# A nanobody against branched-chain-amino-acid transaminase

The target is branched-chain-amino-acid transaminase.

Target sequence: MIQALVNGIWKSFDEKDLQPGTNSFKMNSGLYETFRTKNFKPVLLKQHLDRLFQSAEKINLKIMYSKTEIEKMIKIVINNFHEKNQRARVIVFKDILVVYTTALDLDIQIYDGVDTLTVSYERNTPDIKTTDYKGCLDAYKKANKKSCFEAILLDRNNYILEGSRSNVFWVISNSLFTRKDNVLPGITRKTIIEHSPIPIHYGKLKIFDINRVDELFLTNSGSGIIPVRKVDSMIINNSSPGPITFKLLELFNLWSKKSFK

Starting nanobody, numbered sequentially along the chain: QVQLVESGGGLVQPGGSLRLSCAASGFTSSIIVMGWYRQAPGKQRELVARFLSPDSSKYADSVKGRFTISGDNAKNTVYLQMNSLKPEDTAVYYCNAVAFSRGRPGSLEEYWGQGTQVTVSS

A model of the two together, with the target as the first chain:
Amino acid sequence: MIQALVNGIWKSFDEKDLQPGTNSFKMNSGLYETFRTKNFKPVLLKQHLDRLFQSAEKINLKIMYSKTEIEKMIKIVINNFHEKNQRARVIVFKDILVVYTTALDLDIQIYDGVDTLTVSYERNTPDIKTTDYKGCLDAYKKANKKSCFEAILLDRNNYILEGSRSNVFWVISNSLFTRKDNVLPGITRKTIIEHSPIPIHYGKLKIFDINRVDELFLTNSGSGIIPVRKVDSMIINNSSPGPITFKLLELFNLWSKKSFK
Amino acid sequence: QVQLVESGGGLVQPGGSLRLSCAASGFTSSIIVMGWYRQAPGKQRELVARFLSPDSSKYADSVKGRFTISGDNAKNTVYLQMNSLKPEDTAVYYCNAVAFSRGRPGSLEEYWGQGTQVTVSS
């Protein structure tokens, strides 16, 4: 049973109701944020709440609770859970707010490098978090069928955009790149761009040029920085993580701790 | 197949009472909230009442003190007791439910009934 706050009221739900299943229903217009905790402390909470409210403005959705009220509910839920390291979820749908946490089942083997599959798909409004769920979900499922951790999305000209659930960074000749446009502005991506001592360049990468990449990594709020070993049949780095990715993994751990203030 | 089935609508004189019922069936994931909306001819659909718990119900200002929403979570059923009915309450009343999405982790999905007519007239 999972304990959740629904508009500030405790309700219990079966954990199976929160797991992925077959999708056969229509898109809804809700907003969500997902982040993790370390030792009962939410990682980058301010940044996640800022994005939630910015997204609500973009779709003309009034959130009926202040950032302070939502933060208080989040901390109440985190402190009510028995494990120190949790996956936190905040959902806004109309005037309904749902806050809950689950155990964070983090597979540490992903930090040795993951396999990925490219999928041709462009989101119609890539900077809006609540759109294109079906296409991204289908791409992610296609990757998982091939035993890949993630799908890397390609535009119609075969440029790398983002992961189905992540942002993408790559290294060529000790220079660190990410895509500027047509991607979701992820919180981990933003943190790296704002705080990295390693200069970050905006660029575009065609899948044809993937063999020139020395390191590639994914970013998301649940797992942080995830090195990529393989893209389709192309091995990026058999000794993953590479040195720039490893440095950023160490720095992200420090930035996460600083966000607890 | 997800269904919300309304009952209890009809014709009633001003000052009368009606009790609407909505039973939910075929849901494979948990229902979070249930409630009632209404739509009068030529008007937009509006919230009438929403049931989260016995101590957490929401009402439109126009029905406060006259309407009471209640629910039975074990039966996935919500009731709307409508007292002191006025001609302005004439509308199609729709049951509404919000549930967890099975296909999108952390998403919610909204469901509607077919509607039941309430007519308040002499």

The structures here are computed, not measured, and every effect on binding is a prediction drawn from them.

## CDR2, CDR1 and the target's N-terminal strands

Design 1 carries p.Leu52Val, and the predicted change in binding is essentially nil. In CDR2, the binder's Leu52 rests against target Val6, Ile9 and Lys11. The shorter valine keeps the Val6 contact, gives up Ile9, and meets Lys11 through a backbone hydrogen bond. These changes may roughly cancel. The starting design remains the running best.

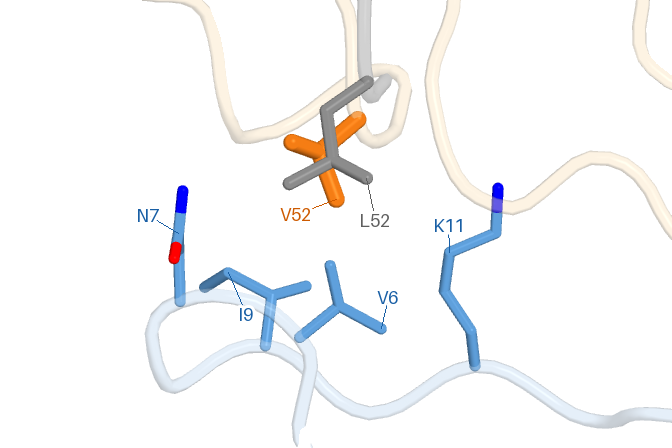
The p.Leu52Val site, with the old side chain in gray, the new one in orange, and target Val6, Asn7, Ile9 and Lys11 in blue. Here and below, any dashes link polar atoms that lie close in one sampled model; some don't hold up in repeat predictions, and the text doesn't count them.

Design 2, p.Ile32Ser + p.Arg102Lys, probably impairs recognition of the target severely, according to the model. In the running best, Ile32 of CDR1 lies against target Val6 and Phe13, and its backbone hydrogen-bonds to Lys11. Arg102 of CDR3 pairs backbone to backbone with target Gly21. The variant cannot be placed reliably, so its new contacts are unknown. A small, polar serine would cover that hydrophobic patch poorly, but the lysine may share the blame. Neither mutation is kept.

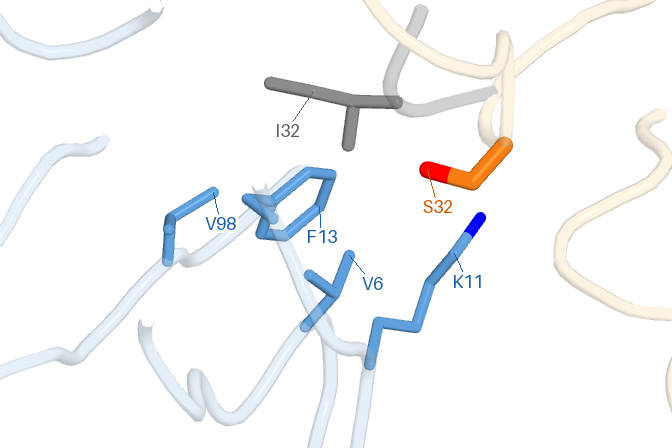
The p.Ile32Ser mutation laid onto the earlier design's pose, with target Val6, Lys11, Phe13 and Val98.

## CDR3 from Pro105 to Glu110

After p.Pro105Ser, design 3 is expected to match the running best in affinity. The binder's Pro105 sits against Pro20 in a target loop. Serine instead touches Gln19 and hydrogen-bonds to the backbone of Leu18, while binder Val33 loses its contact with target Ile96. In this setting, the new polar interaction seems to make up for the lost packing. Proline stays.

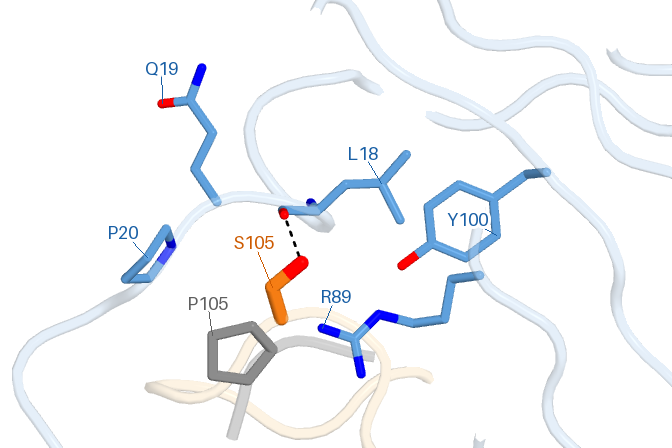
The p.Pro105Ser site, with target Leu18, Gln19, Pro20, Arg89 and Tyr100.

With p.Leu108Arg, design 4 is predicted to underperform the running best by a wide margin. The binder's Leu108 lies on target Ile91 and Phe93, both in a strand, and makes a backbone hydrogen bond to Asn28. With arginine, no dependable binding mode emerges. The likely difficulty is that a long, charged side chain is costly to bury against these nonpolar residues. The mutation is dropped.

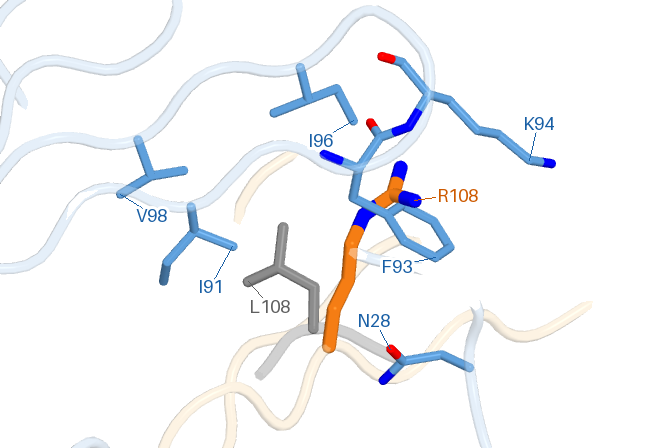
The p.Leu108Arg mutation laid onto the earlier design's pose, with target Asn28, Ile91, Phe93, Lys94, Ile96 and Val98.

Design 5, the p.Leu108Gln + p.Glu110Gln variant, probably binds the target far worse than the running best. Again the position of the binder is uncertain. Glutamine at 108 would bring a polar amide to target Ile91 and Phe93. The binder's Glu110 touches target Phe93 and Lys94 and forms a salt bridge with the lysine, which a neutral glutamine cannot do. The effects cannot be separated, although the result agrees with design 4 in suggesting that position 108 should be hydrophobic. Both mutations are discarded.

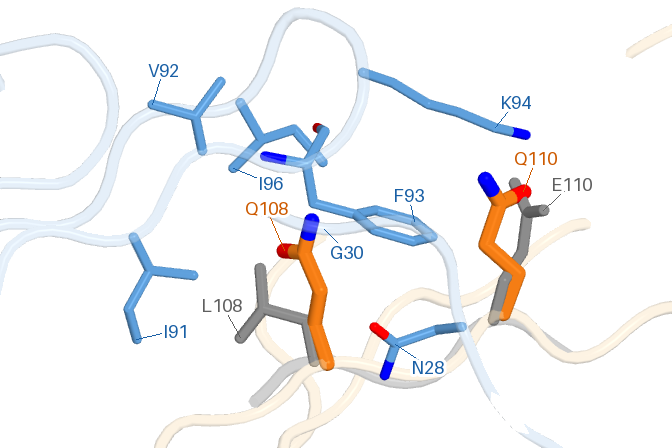
The p.Leu108Gln + p.Glu110Gln mutations laid onto the earlier design's pose, with target residues including Asn28, Ile91, Phe93 and Lys94.

## CDR3 from position 100 to position 104

Design 6 combines p.Ser56Gly + p.Phe100Trp and is predicted to be a tighter binder than the running best. Position 56, in CDR2, only grazes target Ile9 with either residue. In CDR3, Phe100 contacts target Phe13 and Leu18. Tryptophan keeps these and also reaches target Asp17, Ile91, Val98 and Tyr100, spanning a short helix and the nearby strands. The larger ring plausibly fills this mostly hydrophobic pocket better, though a contribution from the glycine cannot be excluded. Both mutations carry forward, and design 6 becomes the running best.

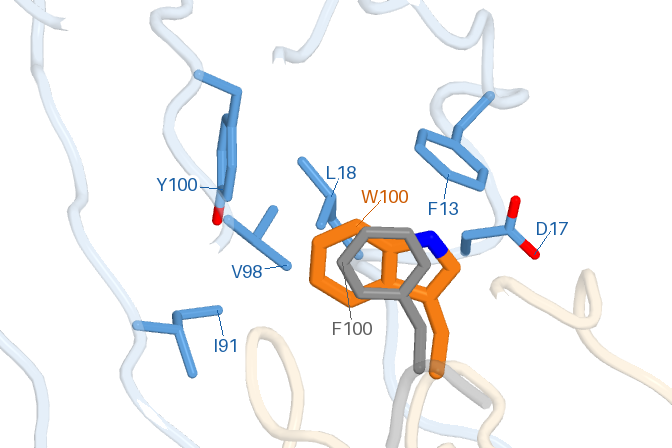
The p.Phe100Trp site, with target Phe13, Asp17, Leu18, Ile91, Val98 and Tyr100.

For p.Ser101Val, design 7, the computed effect is a decrease in binding. The binder's Ser101 just brushes target Asp17, and valine makes no persistent contact at all. Further along the loop, binder Pro105 loses target Gln19. So little direct contact is at stake that the cause may be loop shape, since a side chain branched close to the backbone restricts its conformations. Serine is retained.

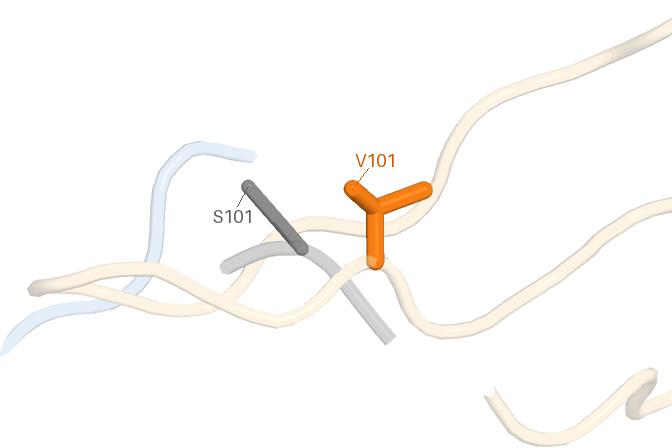
The p.Ser101Val site, with no target residue close enough to be drawn.

The model indicates that p.Trp100Phe + p.Gly103Leu, design 8, probably impairs recognition of the target. Returning to phenylalanine shrinks the contacts of binder position 100 to target Phe13 and Leu18. Gly103 skims target Asn23 and Leu137, whereas leucine finds no lasting partner. This fits the idea that tryptophan fills the pocket better, but losing glycine's flexibility could also matter. Design 6 remains the running best.

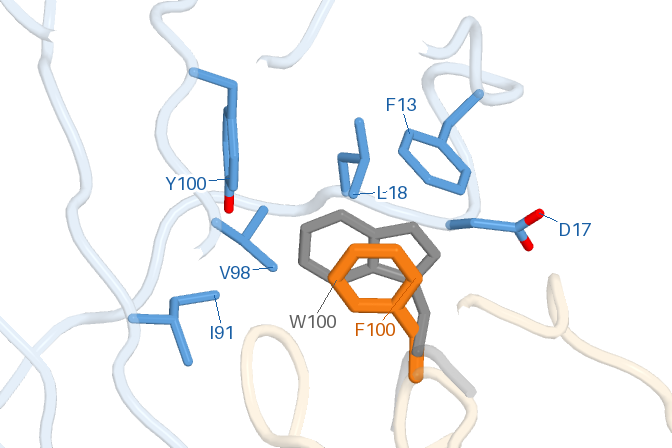
The p.Trp100Phe site, with target Phe13, Asp17, Leu18, Ile91, Val98 and Tyr100.

After p.Arg104Val, design 9 should show a gain in predicted affinity over the running best. In design 6, the binder's Arg104 hydrogen-bonds to the backbone of target Lys26 and leans on Asp132 and Tyr133. Valine gives up the hydrogen bond and settles against Tyr133 and Lys134. A compact nonpolar group may suit the tyrosine ring and the lysine's aliphatic stem, and it removes a positive charge from an area with target lysines. Design 9 becomes the running best.

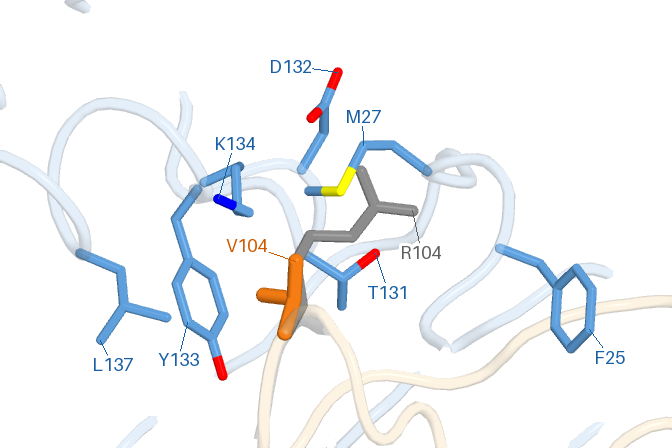
The p.Arg104Val site, with target Phe25, Met27, Thr131, Asp132, Tyr133, Lys134 and Leu137.

## CDR2 beside Val6 and Ile9

Design 10 brings p.Leu52Val into this background, and it outperforms the running best in the predictions. Leucine and valine both contact target Val6 and Ile9, and both make the backbone hydrogen bond to Lys11. The differences lie elsewhere. Binder Arg50 gains a contact with target Ile96, binder Lys58 loses its salt bridge to Asp95, and binder Arg102 loses a hydrogen bond to the backbone of Lys16. These shifts do not clearly explain the gain. Since the same mutation is neutral in design 1, its value appears to depend on the rest of the binder. Design 10 becomes the running best.

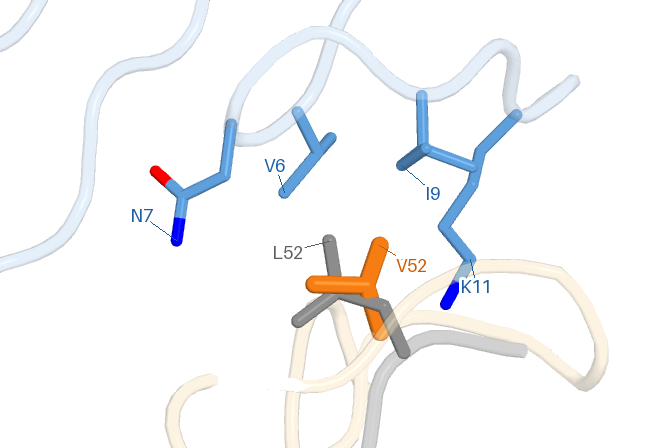
The p.Leu52Val site, with target Val6, Asn7, Ile9 and Lys11.

## The CDR3 tip and the target loop from Gln19 to Lys26

Design 11, the p.Pro105Ser variant, probably binds far worse than the running best. Here the binder's Pro105 lies against target Gln19 and Pro20, and its backbone hydrogen-bonds to Tyr133. With serine, the model finds no convincing placement. Design 3 tolerates this mutation, but proline now links separate stretches of the target, and the loop may have come to rely on its rigidity. Proline is kept.

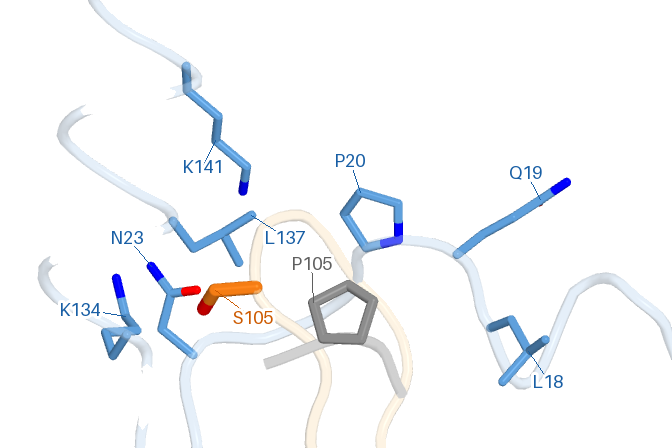
The p.Pro105Ser mutation laid onto the earlier design's pose, with target residues including Leu18, Gln19, Pro20, Lys134 and Leu137.

Design 12 tests p.Gly103Asp and is predicted to be a much looser binder than the running best. The binder's Gly103 makes only glancing contact with target Ser24 and Leu137. Aspartate also grazes Thr22, Asn23 and Lys26, but forms no salt bridge. Binder Arg102 regains its hydrogen bond to the Lys16 backbone, while Pro105 loses target Gln19. The turn may need glycine's small size or backbone freedom, which would also fit the leucine in design 8. The mutation is not adopted.

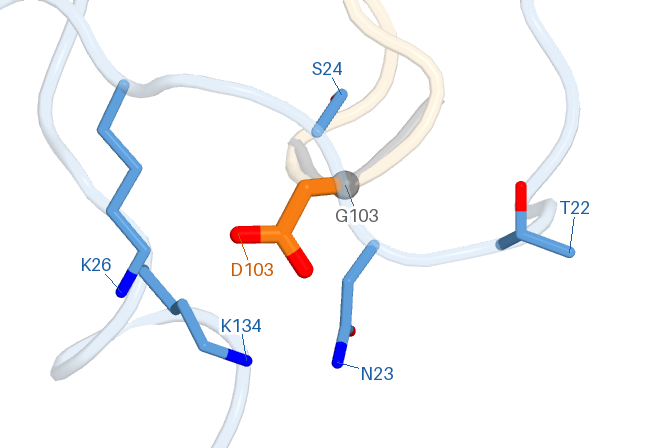
The p.Gly103Asp site, with target Thr22, Asn23, Ser24, Lys26 and Lys134.

For p.Ser101Val + p.Arg102Gly, design 13, the computed result is a large decrease in binding. In the running best, Arg102 hydrogen-bonds to the backbone of target Gln19 and Pro20, and both rests on Gly21 and pairs with its backbone. Glycine holds none of these contacts. The faint contacts of position 101 move from target Asp17 and Phe25 to Thr22 and Ser24. The binder shifts on the target, with Pro105 leaving Gln19 and Pro20 for target Tyr32 and Arg89. The tip seems to lose its anchorage, and neither mutation is kept.

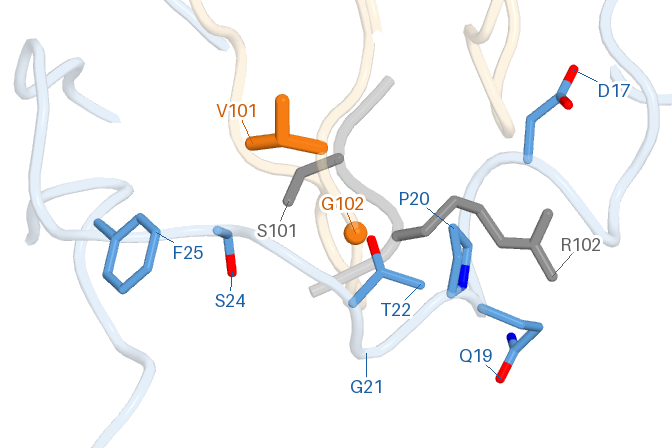
The p.Ser101Val + p.Arg102Gly sites, with target Asp17, Gln19, Pro20, Gly21, Thr22, Ser24 and Phe25.

In the model, p.Ser101Val alone, design 14, probably impairs recognition severely. Valine trades serine's light contact with target Asp17 and Phe25 for an equally light one with Lys26. Binder Arg102 loses its backbone pairing with Gly21, and Arg50 loses target Ile96. As in design 7, contacts made by other residues suffer, which points to a disturbed loop. Valine could therefore account for much of the predicted loss in design 13. Serine stays.

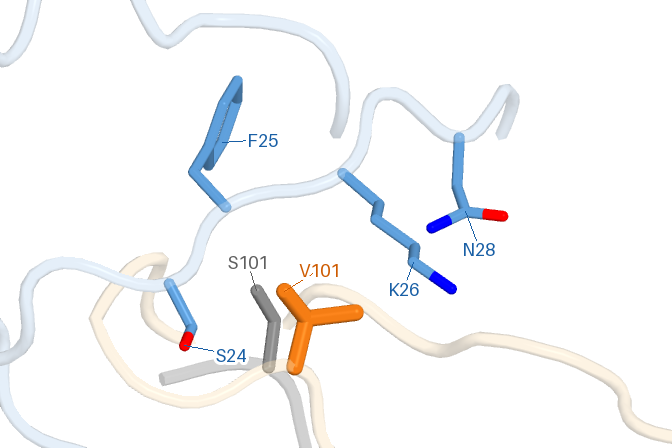
The p.Ser101Val site, with target Ser24, Phe25, Lys26 and Asn28.

After p.Ser53Asp + p.Arg102Gly, design 15 is expected to lose affinity relative to the running best. In CDR2, aspartate sits against target Ile9, which Ser53 scarcely reaches. Gly102 preserves the backbone pairing with target Gly21 but loses the packing there and the hydrogen bonds to Gln19 and Pro20. Binder Pro105 also comes away from those two residues. The arginine side chain may help hold the tip in place, although a charge beside the nonpolar Ile9 could be costly too. Neither mutation is carried forward.

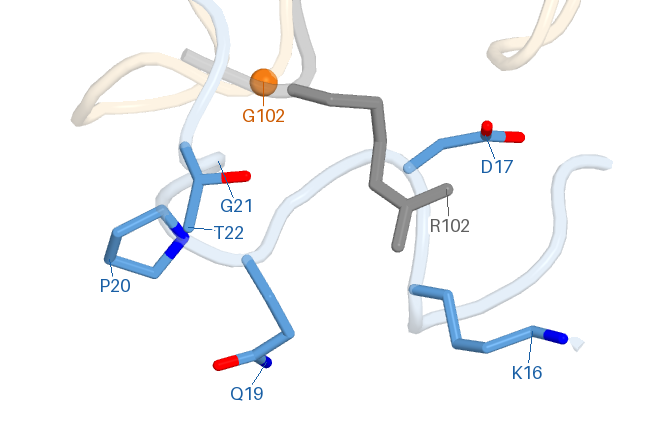
The p.Arg102Gly site, with target Lys16, Asp17, Gln19, Pro20, Gly21 and Thr22.

## The resulting interface

The best design overall is design 10, which differs from the start by p.Leu52Val + p.Ser56Gly + p.Phe100Trp + p.Arg104Val. It is predicted to bind far better than the starting nanobody, and its interface is modeled with confidence.

Its sequence: QVQLVESGGGLVQPGGSLRLSCAASGFTSSIIVMGWYRQAPGKQRELVARFVSPDGSKYADSVKGRFTISGDNAKNTVYLQMNSLKPEDTAVYYCNAVAWSRGVPGSLEEYWGQGTQVTVSS

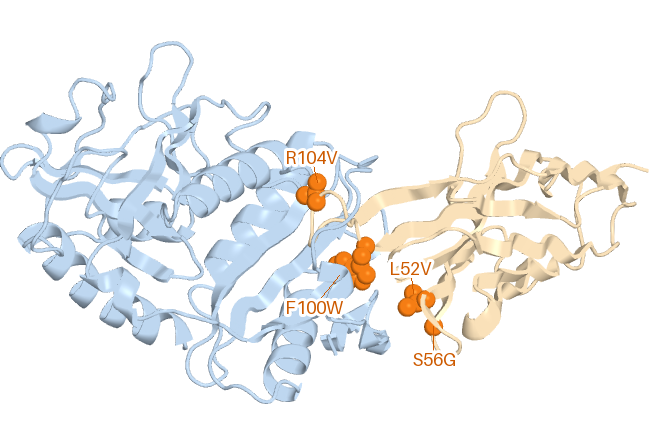
The whole final complex, with the target in pale blue, the binder in pale orange, and the side chains that differ from the start as orange spheres.

## What this target wants from a binder

The predictions favor hydrophobic side chains on the target's strands. Binder Trp100 spans the pocket lined by target Phe13, Leu18, Ile91, Val98 and Tyr100, and Leu108 covers Ile91. Ile32 and Val52 share the surface from target Val6 to Phe13, and both hydrogen-bond to Lys11 through their backbones. The evidence for Trp100 and Ile32 comes only from paired mutations. Binder Val33 and Val98 add cover on target Ile96, though neither is varied.

At the CDR3 tip, the predictions favor a compact valine at 104 against target Phe25, Tyr133 and Lys134, with Ser101, Gly103 and Pro105 apparently maintaining the loop's shape. Arg102 ties the tip to the target backbone from Gln19 to Gly21. The modeled polar contacts also include binder Ser30 with target Asp17, and salt bridges from binder Arg50 to Asp95 and from Glu110 to Lys94, although no design isolates their worth.

The predictions argue against charged or polar residues at binder position 108, valine at 101, added side chains at 103, and serine at 105 once the other mutations are in place. A residue that hardly touches the target may still position its neighbors, and a mutation that is neutral in one background can help or harm in another.